# Changing a minibinder against a Blastocatellia nucleotidyltransferase

The surface covered by the binder on this target, a nucleotidyltransferase from Blastocatellia, ran from a largely nonpolar helix, past the exposed edge of a strand, to a hydrophobic patch around a tryptophan. The binder was a 68-residue miniprotein of three helices. Every structure and every effect on binding described here came from computation, and none from experiment.

Target sequence: MEKTLRVLNRMVKDGVIERYAIGGAVAAIFYVEPINTNDLDIFFHVQDPSAGLDILAPLYEYLGYLGYKGQGEAIDIEGWPVQFLPVFNPLLEEAVEQAKEVRFQRTKTNVMQAEHLVAIMLRQA

Starting binder sequence: SLEELIKELKERSSASDEELKEFVDAVEEYEEIQEPMVEDDEDLDDKTMREMMAAASIMAAFILRNFQ

In silico complex, binder last:
């Protein structure tokens, strides 16, 4: 997973995304998919969500340049299937913005706080 | 606050006490895994990340089972 997170952090450094957070099973609430998937659900936003119709296209182009393949679903990045999910409401924006920075091995990542997970789940109910 | 959200969830749910406890325990585990240890130099690893994801999955399963 560390190499997977380094790719995500490189995407931030290179400006492909502004910020991301690991959303821990939140995608299951929004989609009809099994609980306990091994997918790493990455909620993200970009600095300039231009008038473009496809926010995901720049991400896939960047990842394709690095040799990672996938379309509209999970992309295998360094042995982990990663699903990229653009934030689409103010609660998700807050969850990503206020995500907790944690240290994973020799790198850092952002993980949604429990309060946001619970709030998102309650909102969908 | 998290405590207020859990209270609201308990009020809106017809789940058993056992199901509610399972959910609360998962929330606590999720928080404990994320909490930085001031004097602990151990970083998260694949095992602890999977445990965090499993805790979140238990939370989601509870919601799907009891709310829709």
């Amino acid at each position: 997973m560390e190499k997977t997170l380094r790719v995500l952090n490189r995407m931030v450094k290179d400006g492909v995304i502004e910020r991301y957070a690991i959303g821990g099973a939140v995608a299951a609430i929004f989609y009809v998919e099994p609980i306990n998937t091994n997918d790493l659900d990455i909620f993200f936003h970009v600095q300039d969500p231009s008038a473009g119709l496809d926010i995901l296209a720049p991400l896939y182009e960047y990842l394709g340049y690095l040799g990672y393949k996938g379309q509209g679903e999970a992309i295998d990045i360094e042995g982990w299937p990663v699903q990229f999910l653009p934030v689409f409401n103010p609660l998700l924006e807050e969850a990503v913005e206020q995500a907790k920075e944690v240290r994973f091995q020799r790198t850092k990542t952002n993980v949604m706080q429990a309060e946001h997970l619970v709030a998102i789940m309650l909102r969908q109910a | 606050s998290l405590e207020e959200l859990i209270k609201e969830l308990k009020e809106r749910s017809s789940a058993s006490d056992e199901e509610l406890k399972e959910f609360v325990d998962a929330v606590e585990e999720y928080e404990e895994i994320q909490e930085p240890m001031v004097e602990d130099d151990e970083d998260l690893d694949d095992k602890t990340m999977r445990e965090m994801m499993a805790a979140a999955s238990i939370m989601a399963a509870f919601i799907l089972r009891n709310f829709q």

Each design was made by changing the incumbent, meaning the best binder sequence up to that point.

Design 1. The thing to know about Glu8→Thr, Met49→Val and Ile63→Leu is that together they weakened the predicted interaction. In the binder's third helix, Met49 had lain against target Met1, Ile22 and Phe104, whereas the shorter valine met Met1 and Trp80. Leu63 kept target Met121 but lost Ile29, and Thr8 picked up target Leu122. Poorer packing along the third helix may have outweighed that gain, and the starting design remained the incumbent.

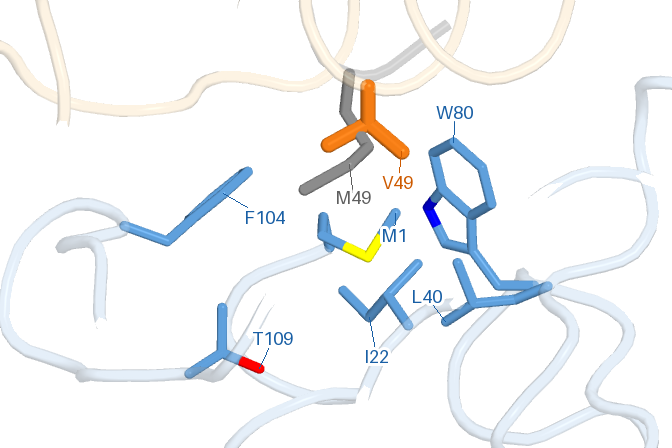
Met49→Val, with the old side chain in gray, the new one in orange and target residues, including Met1, Ile22, Trp80 and Phe104, in blue. Throughout, dashed lines are the polar contacts of just the one model drawn; the text goes by what most predictions agree on, which may be fewer bonds.

Design 2. If Glu31→Asp went ahead, the prediction was that the incumbent would be roughly matched as a binder. This second-helix residue touched target Ala114 with either side chain, so the extra reach of glutamate seemed to matter little. The change was not kept.

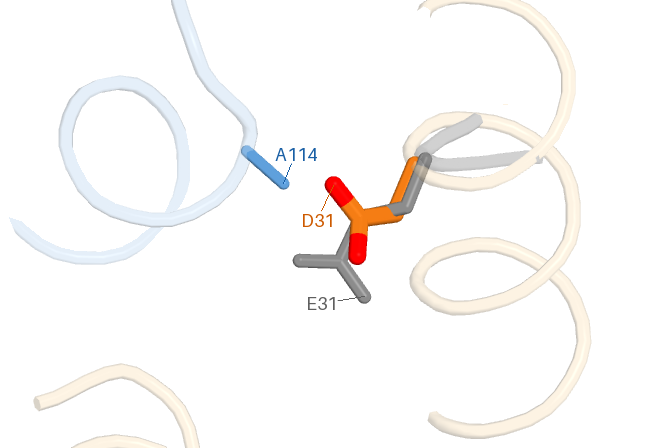
Glu31→Asp beside target Ala114.

Design 3. The variant with Met49→Phe, Met59→Tyr and Leu64→Glu was assessed next, and its computed binding was far weaker than the incumbent's. All three sites had made nonpolar contacts from the third helix: Met49 with the patch around target Ile22, Met59 with target Leu117 and Met121, and Leu64 with target Ile29 and Ile35. The variant could not be placed reliably on the target and was dropped. Added bulk or a charge beside the isoleucines could have been responsible, but no single change could be blamed.

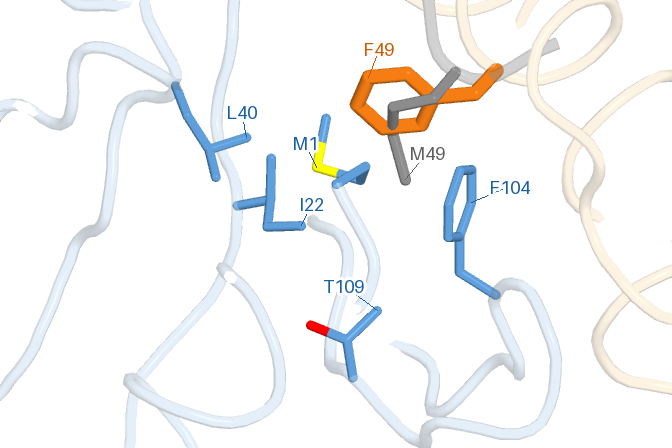
Met49→Phe among target Met1, Ile22, Leu40 and Phe104.

Design 4. In silico, the Leu9→Ala variant's affinity improved over the incumbent's. Alanine, in the first helix, still touched target Leu122. Binder Glu8 now met that leucine too, Arg12 hydrogen-bonded to its backbone, and Val27 reached target Val118, although some contacts elsewhere were lost. The smaller side chain may have let the helix settle closer. This design became the incumbent.

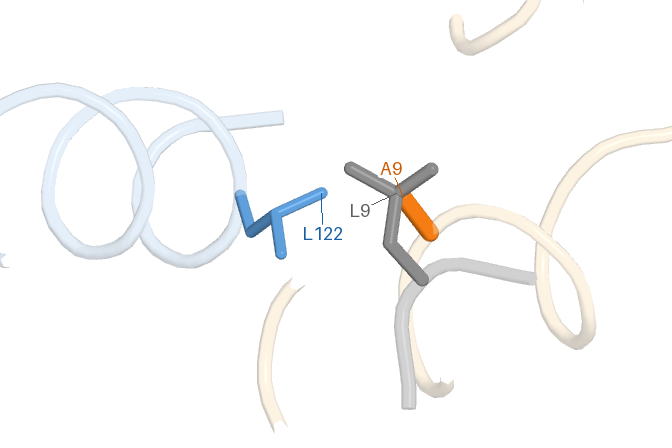
Leu9→Ala next to target Leu122.

Design 5. The thing to know about Met37→Ser, Leu44→Phe and Ser57→Ile is that they greatly weakened the modelled interaction. Met37 had rested on target Val102, and Leu44 had lain against target Val102 and Phe104 while its backbone paired with the strand edge. Ser57 had only grazed target Ala25, Ile35 and Thr37. No trustworthy complex emerged, so lost packing at 37 and crowding at 44 or 57 were only possibilities. The incumbent stayed.

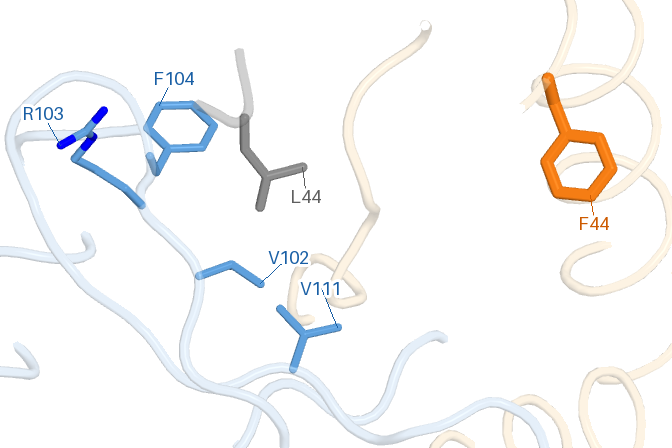
Leu44→Phe, overlaid on the earlier design's pose, with target Val102, Arg103, Phe104 and Val111.

Design 6. If Ser57→Ala, Ala60→Leu and Phe67→Val were adopted, the incumbent was expected to be the better binder by far. Ala60 had sat against target Ile29, where leucine might not fit. Phe67 had covered target Leu122 and Ala125, and position 57 lost its hydroxyl. With the variant's placement uncertain, these effects could not be separated, and all three changes were set aside.

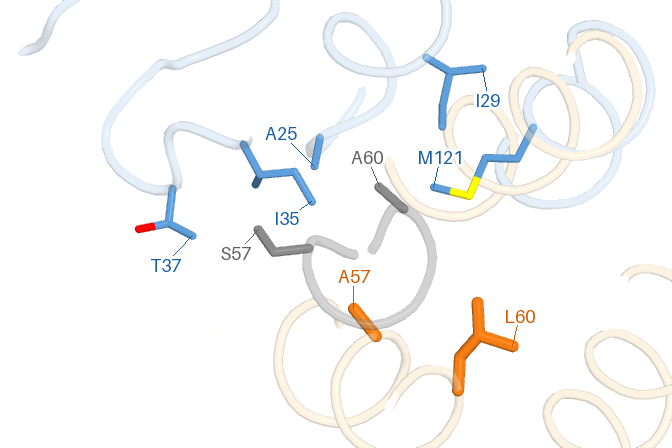
Ala60→Leu and Ser57→Ala, overlaid on the earlier pose, near target Ala25, Ile29, Ile35 and Met121.

Design 7. It was the Asp43→Glu variant that was assessed here, and its predicted binding was on par with the incumbent's. In the loop before the third helix, either acid formed a salt bridge with target Arg103 and touched Gln105, which probably explained the tie. Binder Asp41 also engaged Arg103, while Gln34 lost a hydrogen bond to the backbone of target Val111. The incumbent was retained.

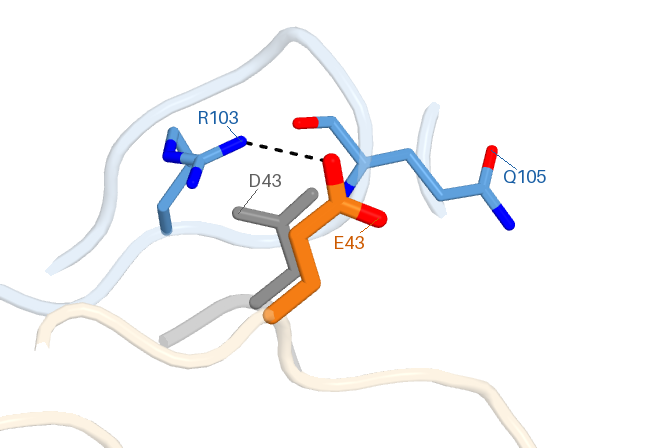
Asp43→Glu with target Arg103 and Gln105.

Design 8. With Glu8→Leu, Met49→Thr and Met53→Glu, computed affinity declined steeply relative to the incumbent. Glu8 had touched target Leu122, Met49 target Met1 and Phe104, and Met53 target Leu40 and Trp80. No dependable structure showed the new contacts. Burying polar or charged groups strips them of water, so replacing both methionines on this hydrophobic patch was a plausible cause. Nothing was carried forward.

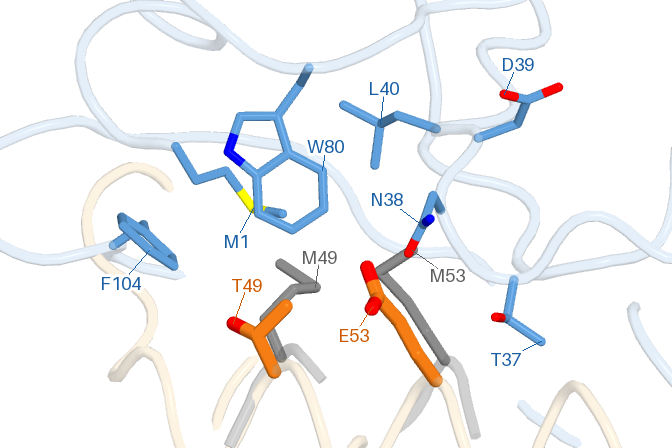
Met53→Glu and Met49→Thr, superimposed on the earlier pose, with target Met1, Leu40, Trp80 and Phe104.

Design 9. The main point about Glu8→Ala, Arg12→Trp and Ala56→Ser is that they sharply weakened the predicted interaction. The first two replaced residues that had held target Leu122, by packing and by a hydrogen bond to its backbone. Ala56 had fitted against target Gly24, where even a hydroxyl might be awkward. The binding arrangement was too uncertain to test either idea, and the incumbent stood.

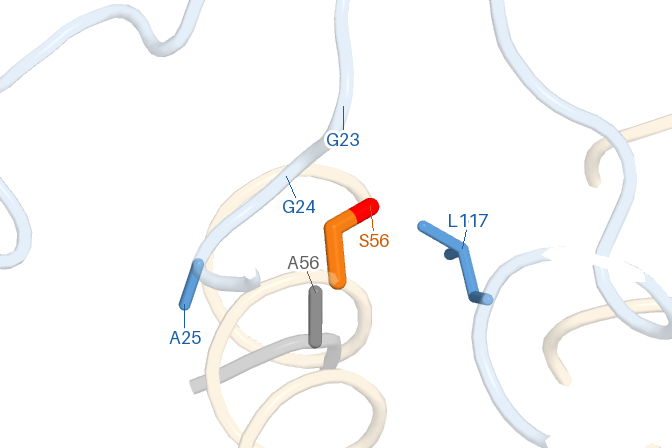
Ala56→Ser, superimposed on the earlier pose, by target Gly23, Gly24, Ala25 and Leu117.

Design 10. If Ser57→Ala went ahead alone, the incumbent was predicted to be much the better binder. Serine had made only glancing contact with target Ala25, Ile35 and Thr37, yet without it no convincing complex formed. Those contacts did not explain so large a loss. The change was rejected, and it could by itself have accounted for the result of design 6.

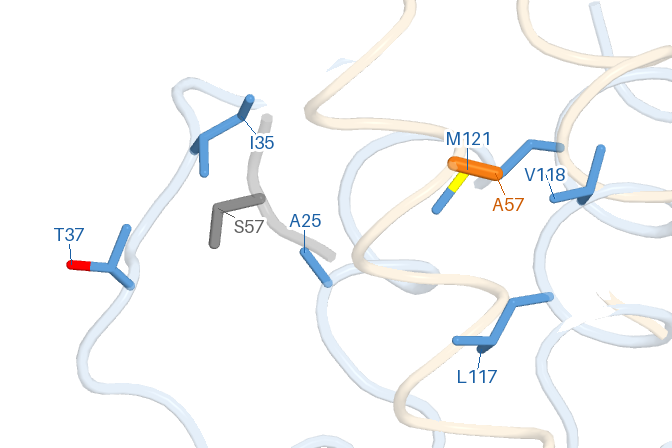
Ser57→Ala, overlaid on the earlier pose, near target Ala25, Ile35 and Thr37.

Design 11. The variant assessed here carried Met37→Leu, Asp43→Glu and Leu64→Arg, and its modelled binding was stronger than the incumbent's. Leu37 stayed on target Val102, and Glu43 kept the salt bridge to target Arg103, now joined by binder Asp41. Arg64 gave up target Ile29 but still lay along Ile35 and hydrogen-bonded to the backbone of target Ala28 and Glu33. Arginine's nonpolar stem and hydrogen-donating tip may suit this spot, though its share was not isolated. All three changes entered the new incumbent.

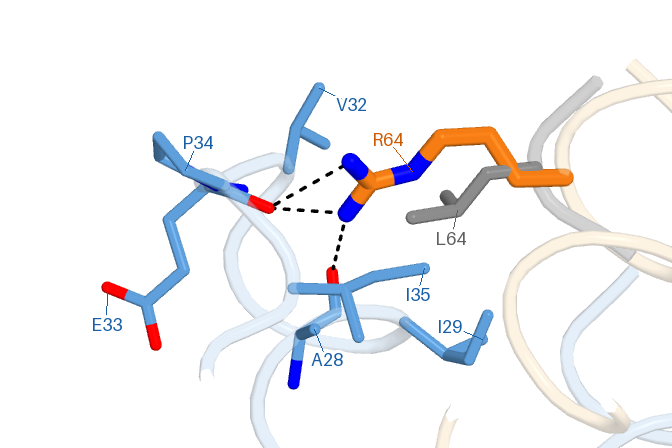
Leu64→Arg with target Ala28, Ile29, Glu33 and Ile35.

Design 12. In silico, the affinity of the Glu31→Asp variant was again on par with the incumbent's. Contact with target Ala114 persisted, and binder Leu5 took over from Leu2 against target Val118. Either acid apparently served, and glutamate stayed.

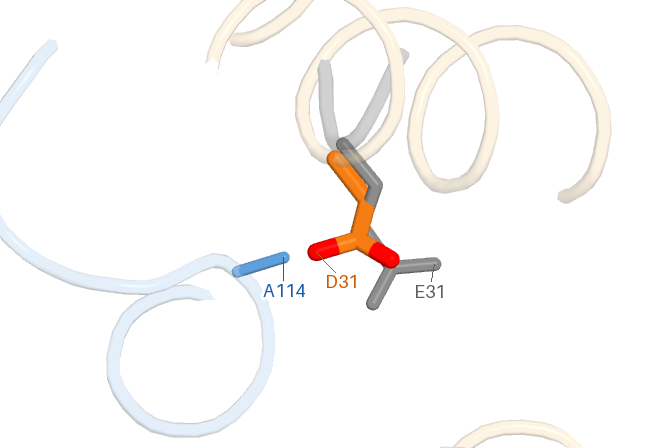
Glu31→Asp and the neighbouring target Ala114.

Design 13. The thing to know about Phe67→His is that it weakened the computed interaction. Near the binder's C terminus, phenylalanine had rested on target Leu122 and Ala125, whereas histidine only brushed Ala125. The more polar ring was probably a poorer partner for these aliphatic side chains, and it was discarded.

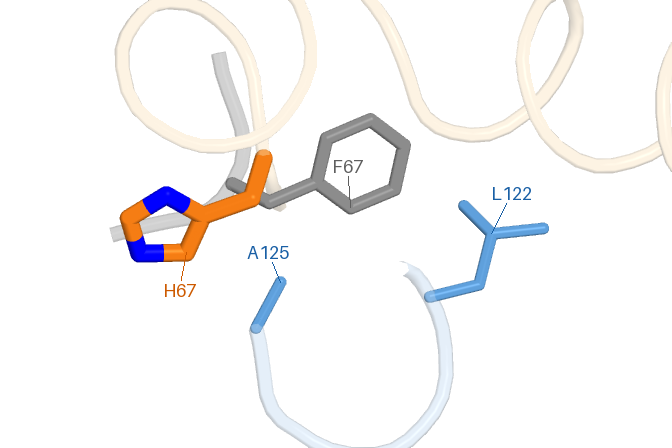
Phe67→His beside target Leu122 and Ala125.

Design 14. If Glu29→Leu, Met49→Phe and Phe67→Val went ahead, the incumbent was predicted to be outperformed. Met49 had by now touched only target Met1, while phenylalanine reached Met1, Ile22, Leu40 and Trp80, and binder Met53 shifted from target Trp80 to Gly24. Val67 kept target Ala125 but lost Leu122, and binder position 29 had no lasting contact before or after. Better filling of the hydrophobic patch was a likely, though unisolated, explanation, which also suggested that Phe49 alone had not caused the loss in design 3. This became the incumbent.

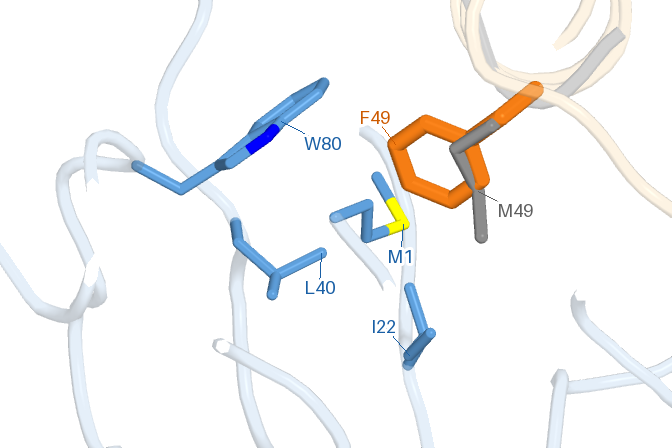
Met49→Phe with target Met1, Ile22, Leu40 and Trp80.

Design 15. Next to be assessed was the variant with Lys7→Gln, Val27→Ala and Gln34→His, whose predicted binding was weaker than the incumbent's. Position 7 stayed off the target, and position 27 lost a light touch on target Val118. His34 kept target Lys100 and added Val111 and Gln113, but its hydrogen bond went to the backbone of Val111 instead of Met112. Binder Tyr30, Asp41 and Met52 each lost contact, which may have outweighed the additions. The changes were dropped.

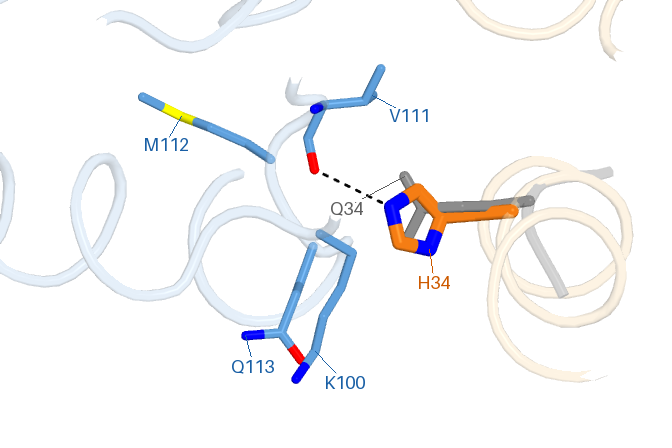
Gln34→His among target Lys100, Val111, Met112 and Gln113.

Design 16. With Asp45→Thr, Asp46→Glu and Thr48→Lys, around the start of the third helix, affinity declined in silico. Thr45 settled on target Phe104 and Gln105, where aspartate had only skimmed Phe104. Position 46 remained marginal and position 48 had no stable partner. Binder Leu37 and Val38, however, left target Val102 and Lys100, so the local gain perhaps came at the expense of packing farther along the strand. The incumbent was kept.

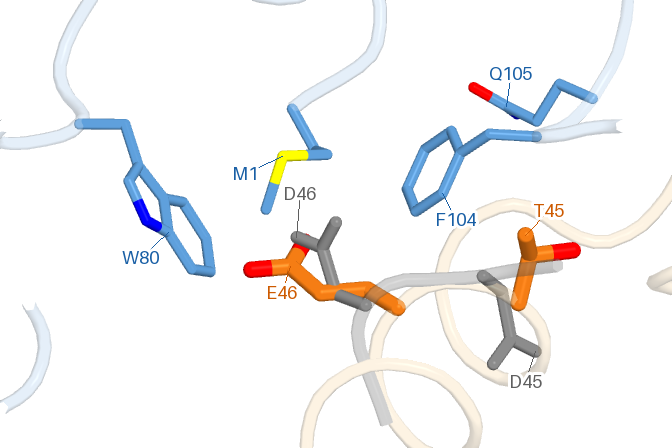
Asp46→Glu and Asp45→Thr near target Met1, Trp80, Phe104 and Gln105.

Design 17. The point to note about Ser1→Gly, Glu8→Pro and Glu43→Asp is that they weakened the predicted interaction. Gly1 lost the hydrogen bond to target Glu115, Pro8 scarcely reached target Leu122, and Asp43 traded contact with target Gln105 for a salt bridge to Arg103. Since the two acids had tied in design 7, the first helix was the likelier problem: proline disrupts helical hydrogen bonding, and binder Leu2 and Leu5 both lost some packing. None of the changes was retained.

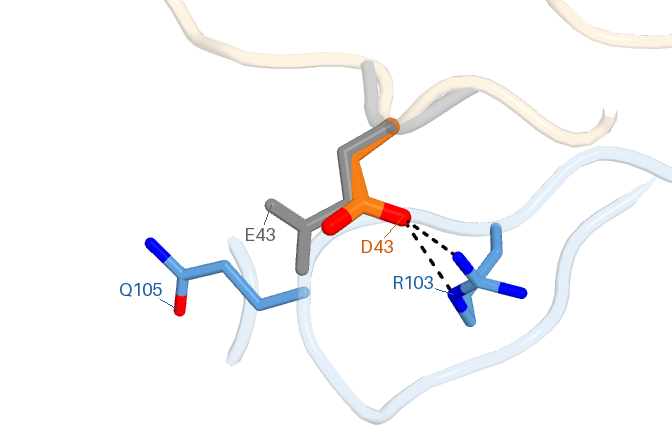
Glu43→Asp beside target Arg103 and Gln105.

Design 18. If Asp41→Gly, Asp46→Glu and Glu51→Gln were adopted, the incumbent was expected to be about matched. Gly41 gave up the salt bridge and hydrogen bond to target Arg103, Glu46 made firmer contact with target Trp80, and position 51 still had no steady partner. Either the effects offset each other or that salt bridge was worth little. The incumbent was unchanged.

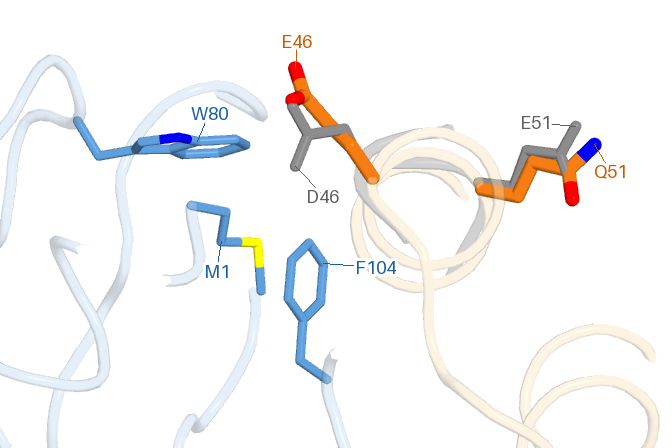
Asp46→Glu and Glu51→Gln with target Met1, Trp80 and Phe104.

Design 19. It was the variant with Arg12→Ala, Glu31→Asp and Ile63→Leu that was assessed here, and its computed binding was far weaker than the incumbent's. Ala12 lost the hydrogen bond to the backbone of target Leu122, and Asp31 loosened on target Ala114. Leu63 kept target Met121 and Leu122, but binder Met59 came off Met121. As Asp31 alone had been neutral, the missing arginine or the altered branching at 63 was more suspect. The design was rejected.

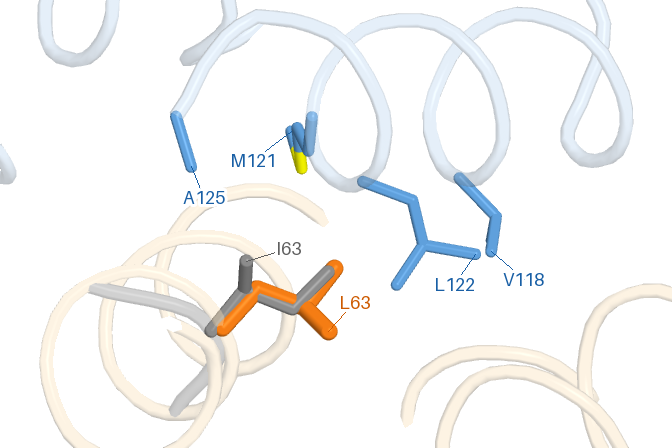
Ile63→Leu by target Val118, Met121, Leu122 and Ala125.

The best overall was design 14, which was predicted to bind far better than the start. It carried Leu9→Ala, Glu29→Leu, Met37→Leu, Asp43→Glu, Met49→Phe, Leu64→Arg and Phe67→Val.

Final binder sequence: SLEELIKEAKERSSASDEELKEFVDAVELYEEIQEPLVEDDEELDDKTFREMMAAASIMAAFIRRNVQ

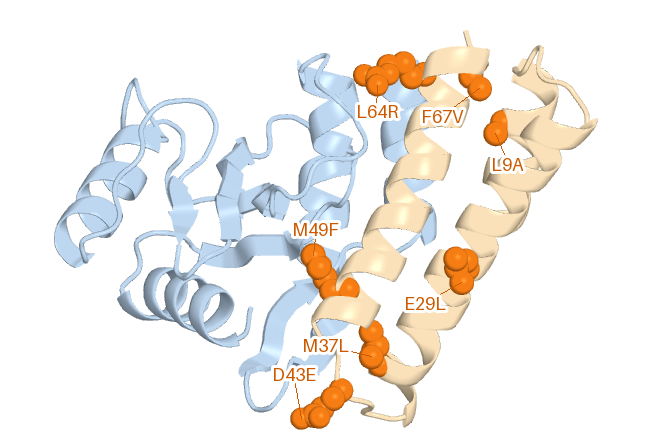
The whole final complex, with the target in pale blue, the binder in pale orange and the side chains that differ from the start as orange spheres.

Against the target helix from Ala114 to Leu122, the predictions favored nonpolar cover from binder Leu2, Leu5, Phe23, Tyr30, Met59 and Ile63, with a small alanine at 9 and Arg12 reaching the target backbone. Along the strand edge, the best design had binder Leu37 on target Val102 and the Leu44 backbone paired with target Arg103. Either acid served at binder positions 31 and 43.

In and just beyond the third helix, the favored combination was an aromatic ring at 49 for the patch around target Trp80, serine at 57, arginine at 64 beside target Ile35, and a nonpolar residue at 67, although Phe49 and Arg64 were never tested alone. The clearest things to avoid were alanine at 57 and histidine at 67. On the less certain evidence of combined changes, the predictions also disfavored small or polar residues at 49, a charge at 53, leucine at 63 and proline in the first helix.